# Swapping side chains on a minibinder for the Pan1 EH domain

The surface this binder covers is mostly helical, with aromatic and aliphatic side chains bordered by charged and polar ones. It belongs to the EH domain of the actin cytoskeleton-regulatory complex protein Pan1 from Aspergillus clavatus.

Target sequence: DQAKFEQLFKSAVGDSQTIDGGKAKELLLRSRLPGSELSKIWILSDTTKSGQLFFPEFALAMYLCNLRITGRELPPSLPEKIKNEVSSM

Starting 88-residue minibinder: NSPERRWKEMAIAMLENMIFIIKRGNSSRFKKLMGMLFIKEIRRLMKKNGASKKILSLLDKIEKYVKNKDFKGAEKTKDELVKELERE

A model of the two together, with the target as the first chain:
Amino acid sequence: DQAKFEQLFKSAVGDSQTIDGGKAKELLLRSRLPGSELSKIWILSDTTKSGQLFFPEFALAMYLCNLRITGRELPPSLPEKIKNEVSSM
Amino acid sequence: NSPERRWKEMAIAMLENMIFIIKRGNSSRFKKLMGMLFIKEIRRLMKKNGASKKILSLLDKIEKYVKNKDFKGAEKTKDELVKELERE
């Protein structure tokens, strides 16, 4: 559930402002969403196309997971403003 | 494990995720962006499930703090909102 996911994230990140892609993928897999949805969320949130999610991109991934959990549709692409703001951090 | 308990647990988790992100962000613009995104979805969840006026007013207060980049105020009010969700 959501509380368990947040607890796992805190333990994985520690005091760092970065989280590598392998660790981020592991945390997202525990979200209970189907793998196909997690892949789409990953593609949307990896705004730098680096194959890793830094913290701002991971935060966006968490937000996109919440959209799906609450029954909202994922956008086909992120608005440019959001993408630029997340990737510049 | 009622539907009532489930949406409240979900709301609490979303609130805690929001504050976690806000506390770890390096930029007030990023913190405000993420806070407003989460609040929008939390409000939808609350309204869908008939949250009380007190619950919604506490979320409104959090939103006001986030809009003004008062992230300490947002966290304090989040603690109040979580307690109220658990009480109701």

All structures and effects here come from computation, not from experiment. Each step makes several swaps in the reference, the best design so far.

## Step 1: G25P+F30L+M34F

Problem: Is G25P+F30L+M34F likely to make the binder stickier toward the target?

Solution: No, it is predicted to be less sticky. In the binder's second helix, F30 rests against target F55, P56 and M89, and M34 against target A59. The loop residue G25 grazes target F55. Proline may restrict that loop, but the variant has no reliable pose to inspect. The start remains the reference.

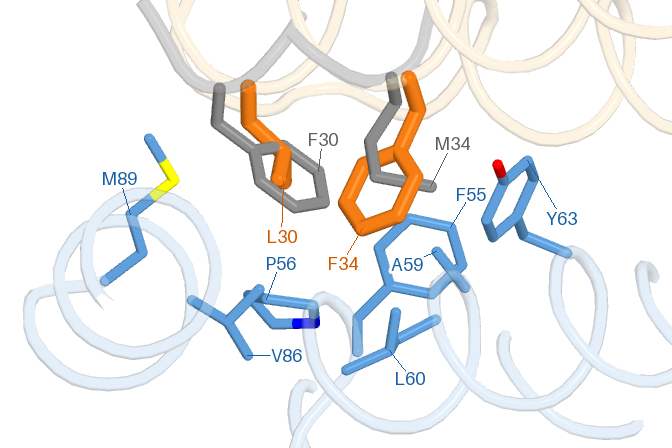
F30L and M34F near target F55, P56, A59 and M89, with old side chains gray, new ones orange and target residues blue. These views use one predicted model apiece and draw its polar contacts as dashes; the discussion ignores those that don't recur across predictions.

## Step 2: M10Q+F38K+E41D

Problem: Does M10Q+F38K+E41D leave binding better or worse than the reference?

Solution: Far worse, by prediction, so the reference stays. Binder M10 meets target I69 and T70, F38 covers target M62 and Y63, and E41 forms a salt bridge with target R72. The variant cannot be placed confidently. Lysine plausibly brings charge onto a nonpolar patch, while the shorter aspartate may struggle to reach its partner.

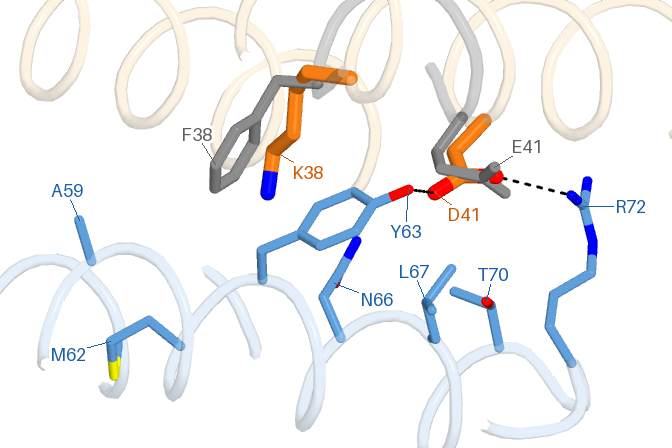
E41D and F38K near target M62, Y63, L67 and R72.

## Step 3: R24M+F30H+L45V

Problem: Any binding penalty from R24M+F30H+L45V?

Solution: None; it's a predicted bonus. At the end of the binder's first helix, R24 hydrogen-bonds to the backbone of target G14 and S16, whereas M24 lies against target F9, K10 and F55. H30 keeps the partners of F30, and V45 touches target T70, where L45 has no steady contact. Binder F20 also gains target F5 and E6. Added nonpolar packing may outweigh the lost hydrogen bonds. All three swaps carry forward.

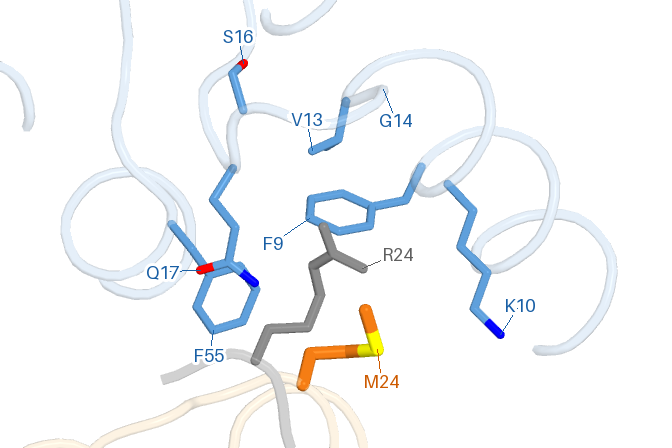
R24M near target F9, K10, G14, S16 and F55.

## Step 4: F20M+L37R+R44N

Problem: Is F20M+L37R+R44N likely to make the binder stickier?

Solution: No, expect it to be far less sticky. In the reference, which stays, F20 sits among target F5, E6, F9 and M62, and L37 against target Y63 and I82. No trustworthy pose emerges. Removing R44 could ease repulsion from target R72, but losing a ring and charging a nonpolar contact probably cost more.

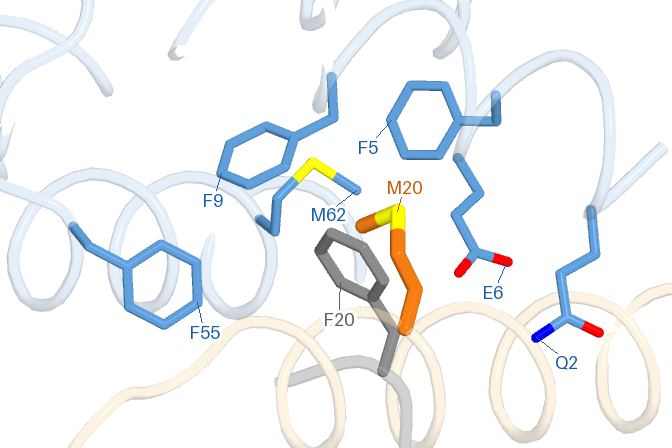
F20M near target F5, E6, F9 and M62.

## Step 5: N17H+F20G+L33I

Problem: Better or worse binding with N17H+F20G+L33I?

Solution: Far worse, as modelled, and the swaps are dropped. Binder N17 leans on target M62, and L33 on target E85. The new arrangement is uncertain, but glycine has no side chain to fill the space F20 occupies, making it a natural suspect.

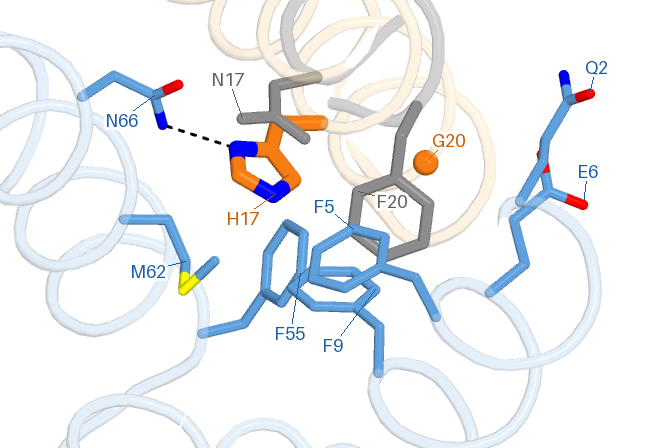
N17H and F20G near target F5, F9 and M62.

## Step 6: F20L+M24D+R29Q

Problem: Does F20L+M24D+R29Q carry a binding penalty?

Solution: Yes, a large predicted one, with no dependable pose. Leucine replaces the ring of F20, aspartate puts charge where M24 meets target F9 and F55, and glutamine cannot keep the salt bridge from R29 to target E85. Any of these could hurt. The reference stands.

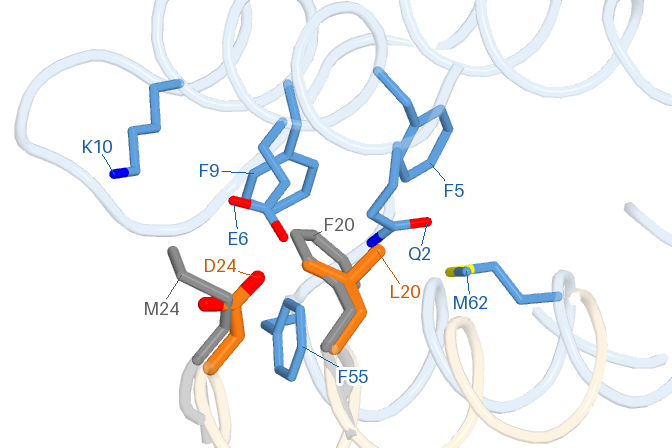
F20L and M24D laid onto the reference pose, near target F5, F9, K10 and F55.

## Step 7: I21M+M24E+S27R

Problem: Should I21M+M24E+S27R make the binder stickier?

Solution: No, it is computed to be much less sticky, and is set aside. Binder I21 nestles against target F55, A59 and M62, while loop residue S27 has no steady partner. The variant's placement is unresolved, but a second acid at position 24 suggests that the nearby target rings are poor company for a carboxylate.

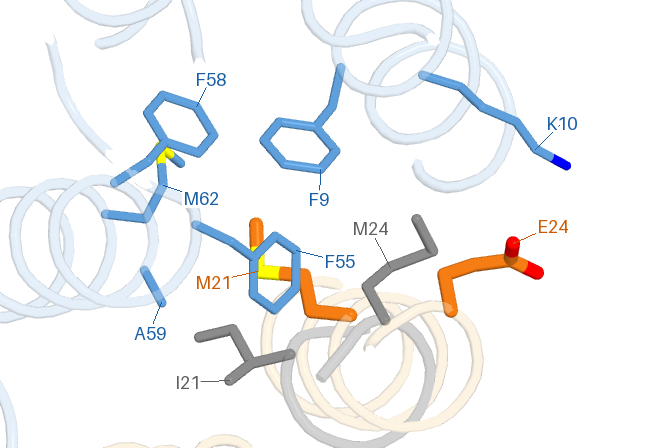
I21M and M24E near target F9, F55, A59 and M62.

## Step 8: I21V+L33F+L37F

Problem: Tell me whether I21V+L33F+L37F leaves binding better or worse.

Solution: Far worse in the prediction, so nothing is kept. Valine shortens I21, while phenylalanines enlarge L33, beside target E85, and L37, beside target Y63 and I82. Without a credible pose, we can only infer a gap on one helix or crowding on the other. Staying hydrophobic is not enough.

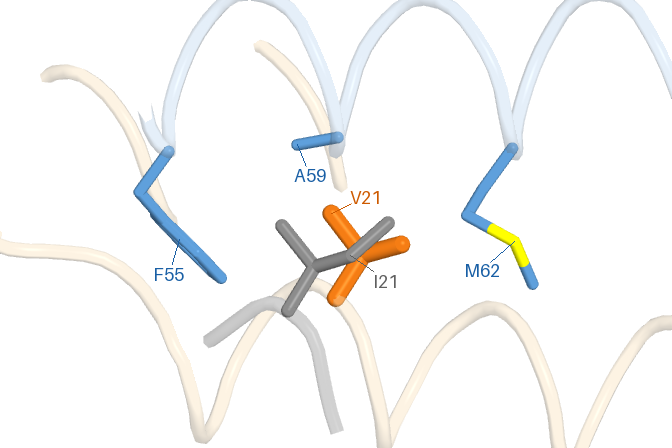
I21V near target F55, A59 and M62.

## Step 9: R29K+H30L+V45M

Problem: Any binding penalty from R29K+H30L+V45M?

Solution: None predicted, and no bonus either. K29 loses the salt bridge to target E85 but still touches it and adds target M89. L30 keeps the partners of H30, and M45 only brushes target T70. These changes may be minor or may cancel out. The reference is unchanged.

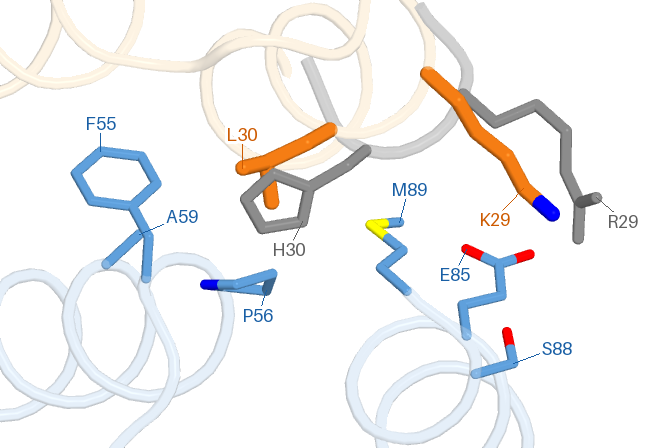
H30L and R29K near target F55, P56, E85 and M89.

## Step 10: N26S+L37G+E41R

Problem: Is N26S+L37G+E41R likely to give a stickier binder?

Solution: No, predicted binding falls sharply, and the reference holds. Loop residue N26 only skims target Q17, so the other swaps seem likelier causes, though no firm pose confirms it. Glycine strips away the side chain covering target Y63 and I82, and E41R turns the partner of target R72 into a like charge.

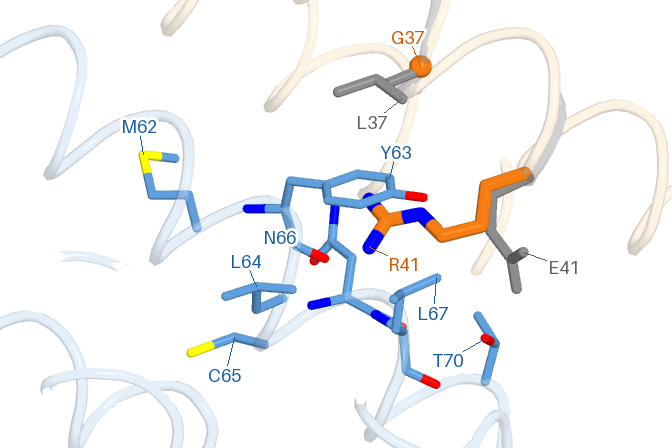
E41R and L37G laid onto the reference pose, near target Y63, L67 and T70.

## Step 11: M10Q+H30L+E84Q

Problem: Does M10Q+H30L+E84Q bind better or worse than the reference?

Solution: Better, by prediction, and it becomes the reference. M10 rests on target T70, whereas Q10 lightly touches target I69 and T70. L30 keeps the same neighbours, and position 84, in the binder's fourth helix, has no steady contact before or after. Binder N26 settles against target Q17, but the contacts do not clearly explain the gain.

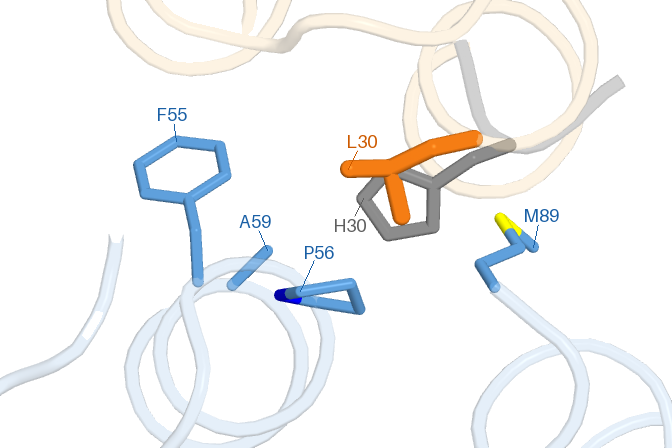
H30L near target F55, P56 and M89.

## Step 12: M14N+E16Q+F20A

Problem: Is there a binding penalty for M14N+E16Q+F20A?

Solution: Yes, a heavy computed penalty, so the reference stays. Along the first helix, M14 packing against target N66 and T70 gives way to a hydrogen bond from N14 to target N66. Q16 loses target Q2, and A20 holds none of the partners of F20. Binder I21, M24 and N26 also shed contacts, suggesting that this whole side loosens.

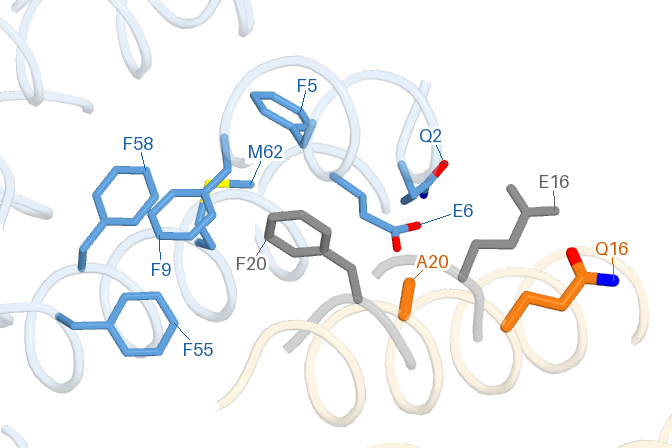
F20A and E16Q near target Q2, F5, F9 and M62.

## Step 13: M14Q+L30I+L37I

Problem: Is M14Q+L30I+L37I likely to make the binder stickier?

Solution: No, it is modelled as far less sticky, has no settled pose, and is discarded. Glutamine makes the M14 contact with target N66 and T70 more polar. Isoleucine branches closer to the backbone than leucine, which may spoil the fit of position 30 against target P56 or of position 37 against target Y63.

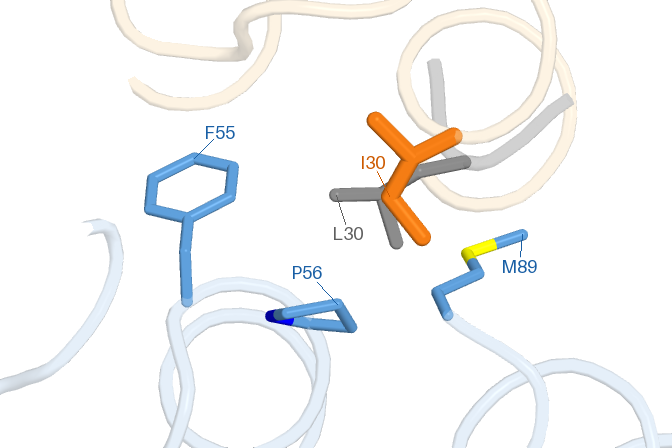
L30I near target F55, P56 and M89.

## Step 14: E16I+R29H+F38V

Problem: Tell me whether E16I+R29H+F38V improves or worsens binding.

Solution: Predicted binding is far worse, and the reference remains. There, E16 touches target Q2, R29 pairs with target E85, and F38 spans target M62, Y63 and N66. The variant's position is unclear, but mostly neutral histidine and small valine seem poor substitutes for a salt bridge and a broad ring.

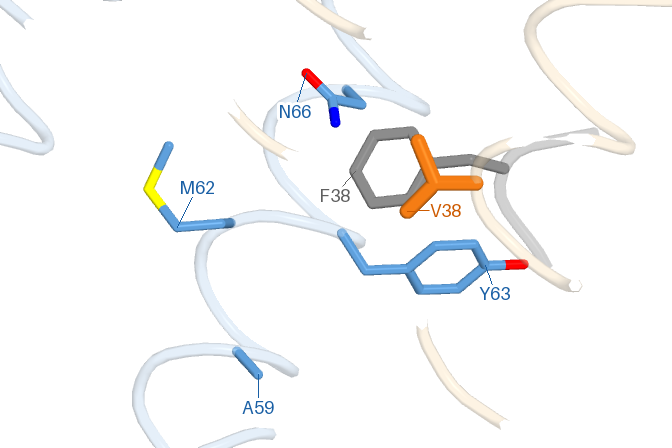
F38V near target M62, Y63 and N66.

## Step 15: M24L+L30M+E41K

Problem: Any binding cost to M24L+L30M+E41K?

Solution: Yes, a large one is predicted, so none of it is kept. Positions 24 and 30, both beside target F55, stay nonpolar. E41, however, hydrogen-bonds to target T70 and pairs with target R72, so its charge reversal is the leading suspect. There is no reliable pose to check this against.

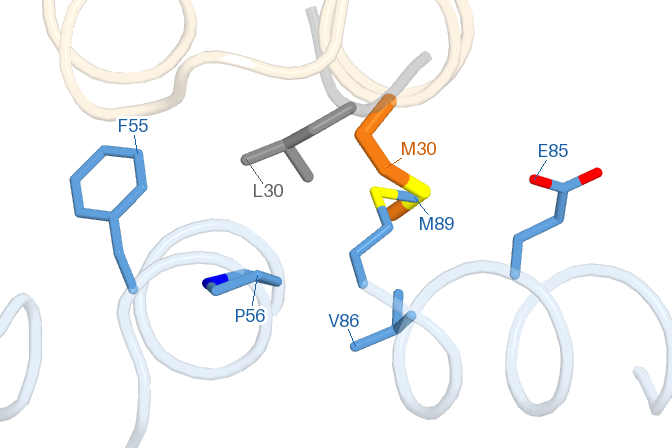
L30M laid onto the reference pose, near target F55, P56 and M89.

## Step 16: F20I+L33Y+F38V

Problem: Should F20I+L33Y+F38V give a stickier binder?

Solution: No, it is predicted to be less sticky, and the pose shifts. I20 keeps target M62 but leaves target F5, E6 and F9 for target L27 and F58. Position 33 moves from grazing target E85, V86 and M89 to meeting target L8, and V38 retains only target Y63. Losing both phenylalanines may let the binder slide. The reference stays.

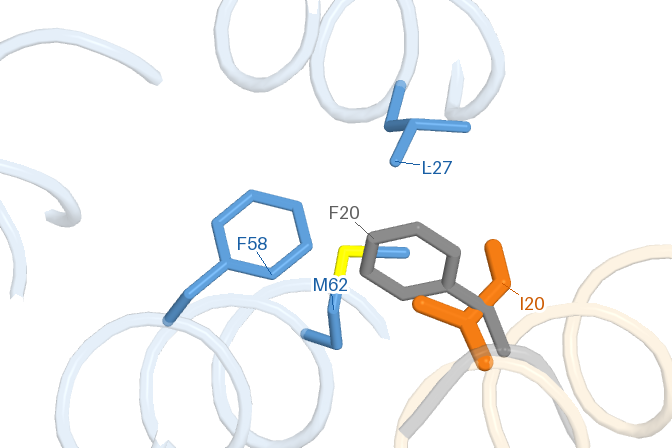
F20I near target L27, F58 and M62, with the old binder laid onto the new pose.

## Step 17: G25L+L30H+M34F

Problem: Does G25L+L30H+M34F leave binding better or worse?

Solution: Far better, as computed, and all three swaps are kept. Where G25 hardly reaches target F55, L25 covers target F55, P56 and A59. H30 gives up target F55 but hydrogen-bonds to the backbone of target E85. F34 keeps target A59 and trades target Y63 for target L60 and V86. Together they appear to fill the nonpolar centre more completely. M34F also belongs to the losing set in step 1, so its value may depend on its neighbours.

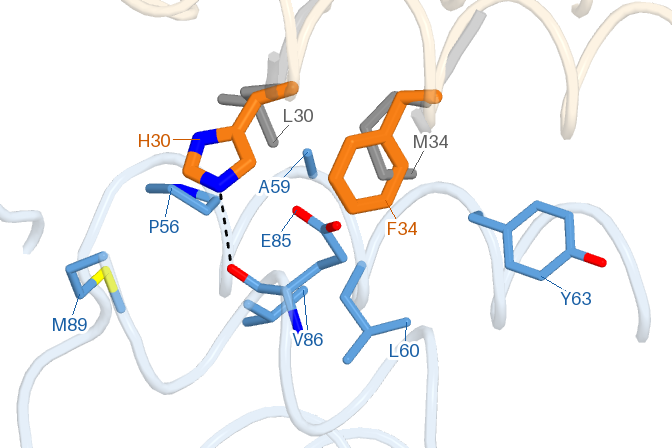
M34F and L30H near target P56, A59, L60, E85 and V86.

## The resulting design

The best design comes from step 17 and is predicted to bind far better than the start. Its net swaps are M10Q+R24M+G25L+F30H+M34F+L45V+E84Q.

Final sequence: NSPERRWKEQAIAMLENMIFIIKMLNSSRHKKLFGMLFIKEIRRVMKKNGASKKILSLLDKIEKYVKNKDFKGAEKTKDELVKQLERE

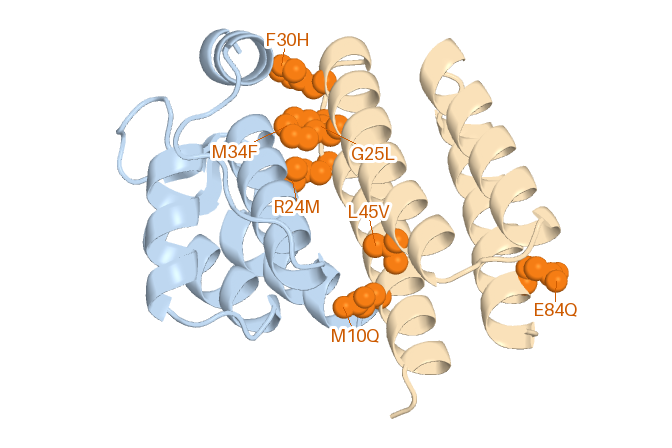
The final complex, with the target pale blue, the binder pale orange and side chains that differ from the start as orange spheres.

## What this target wants

The predictions favor well-fitted nonpolar coverage, though grouped swaps make each residue's share an inference. On the binder's first helix and loop, they favor aromatic F20 against target F5, F9 and M62, with I21, M24 and L25 around target F55 and A59. On the second helix, they favor F34 against target L60 and V86, and L37 and F38 over target Y63.

At the edges, they favor M14 packing on target N66 and T70, and complementary charges: binder R29 for target E85 and binder E41 for target R72. Binder position 30 accepts histidine or leucine, with histidine adding a hydrogen bond in the best design.

Designs are predicted to fare worse when they remove the ring at binder position 20 or 38, put an acid at 24, replace leucine at 37, or shorten or reverse the charged side chain at 41.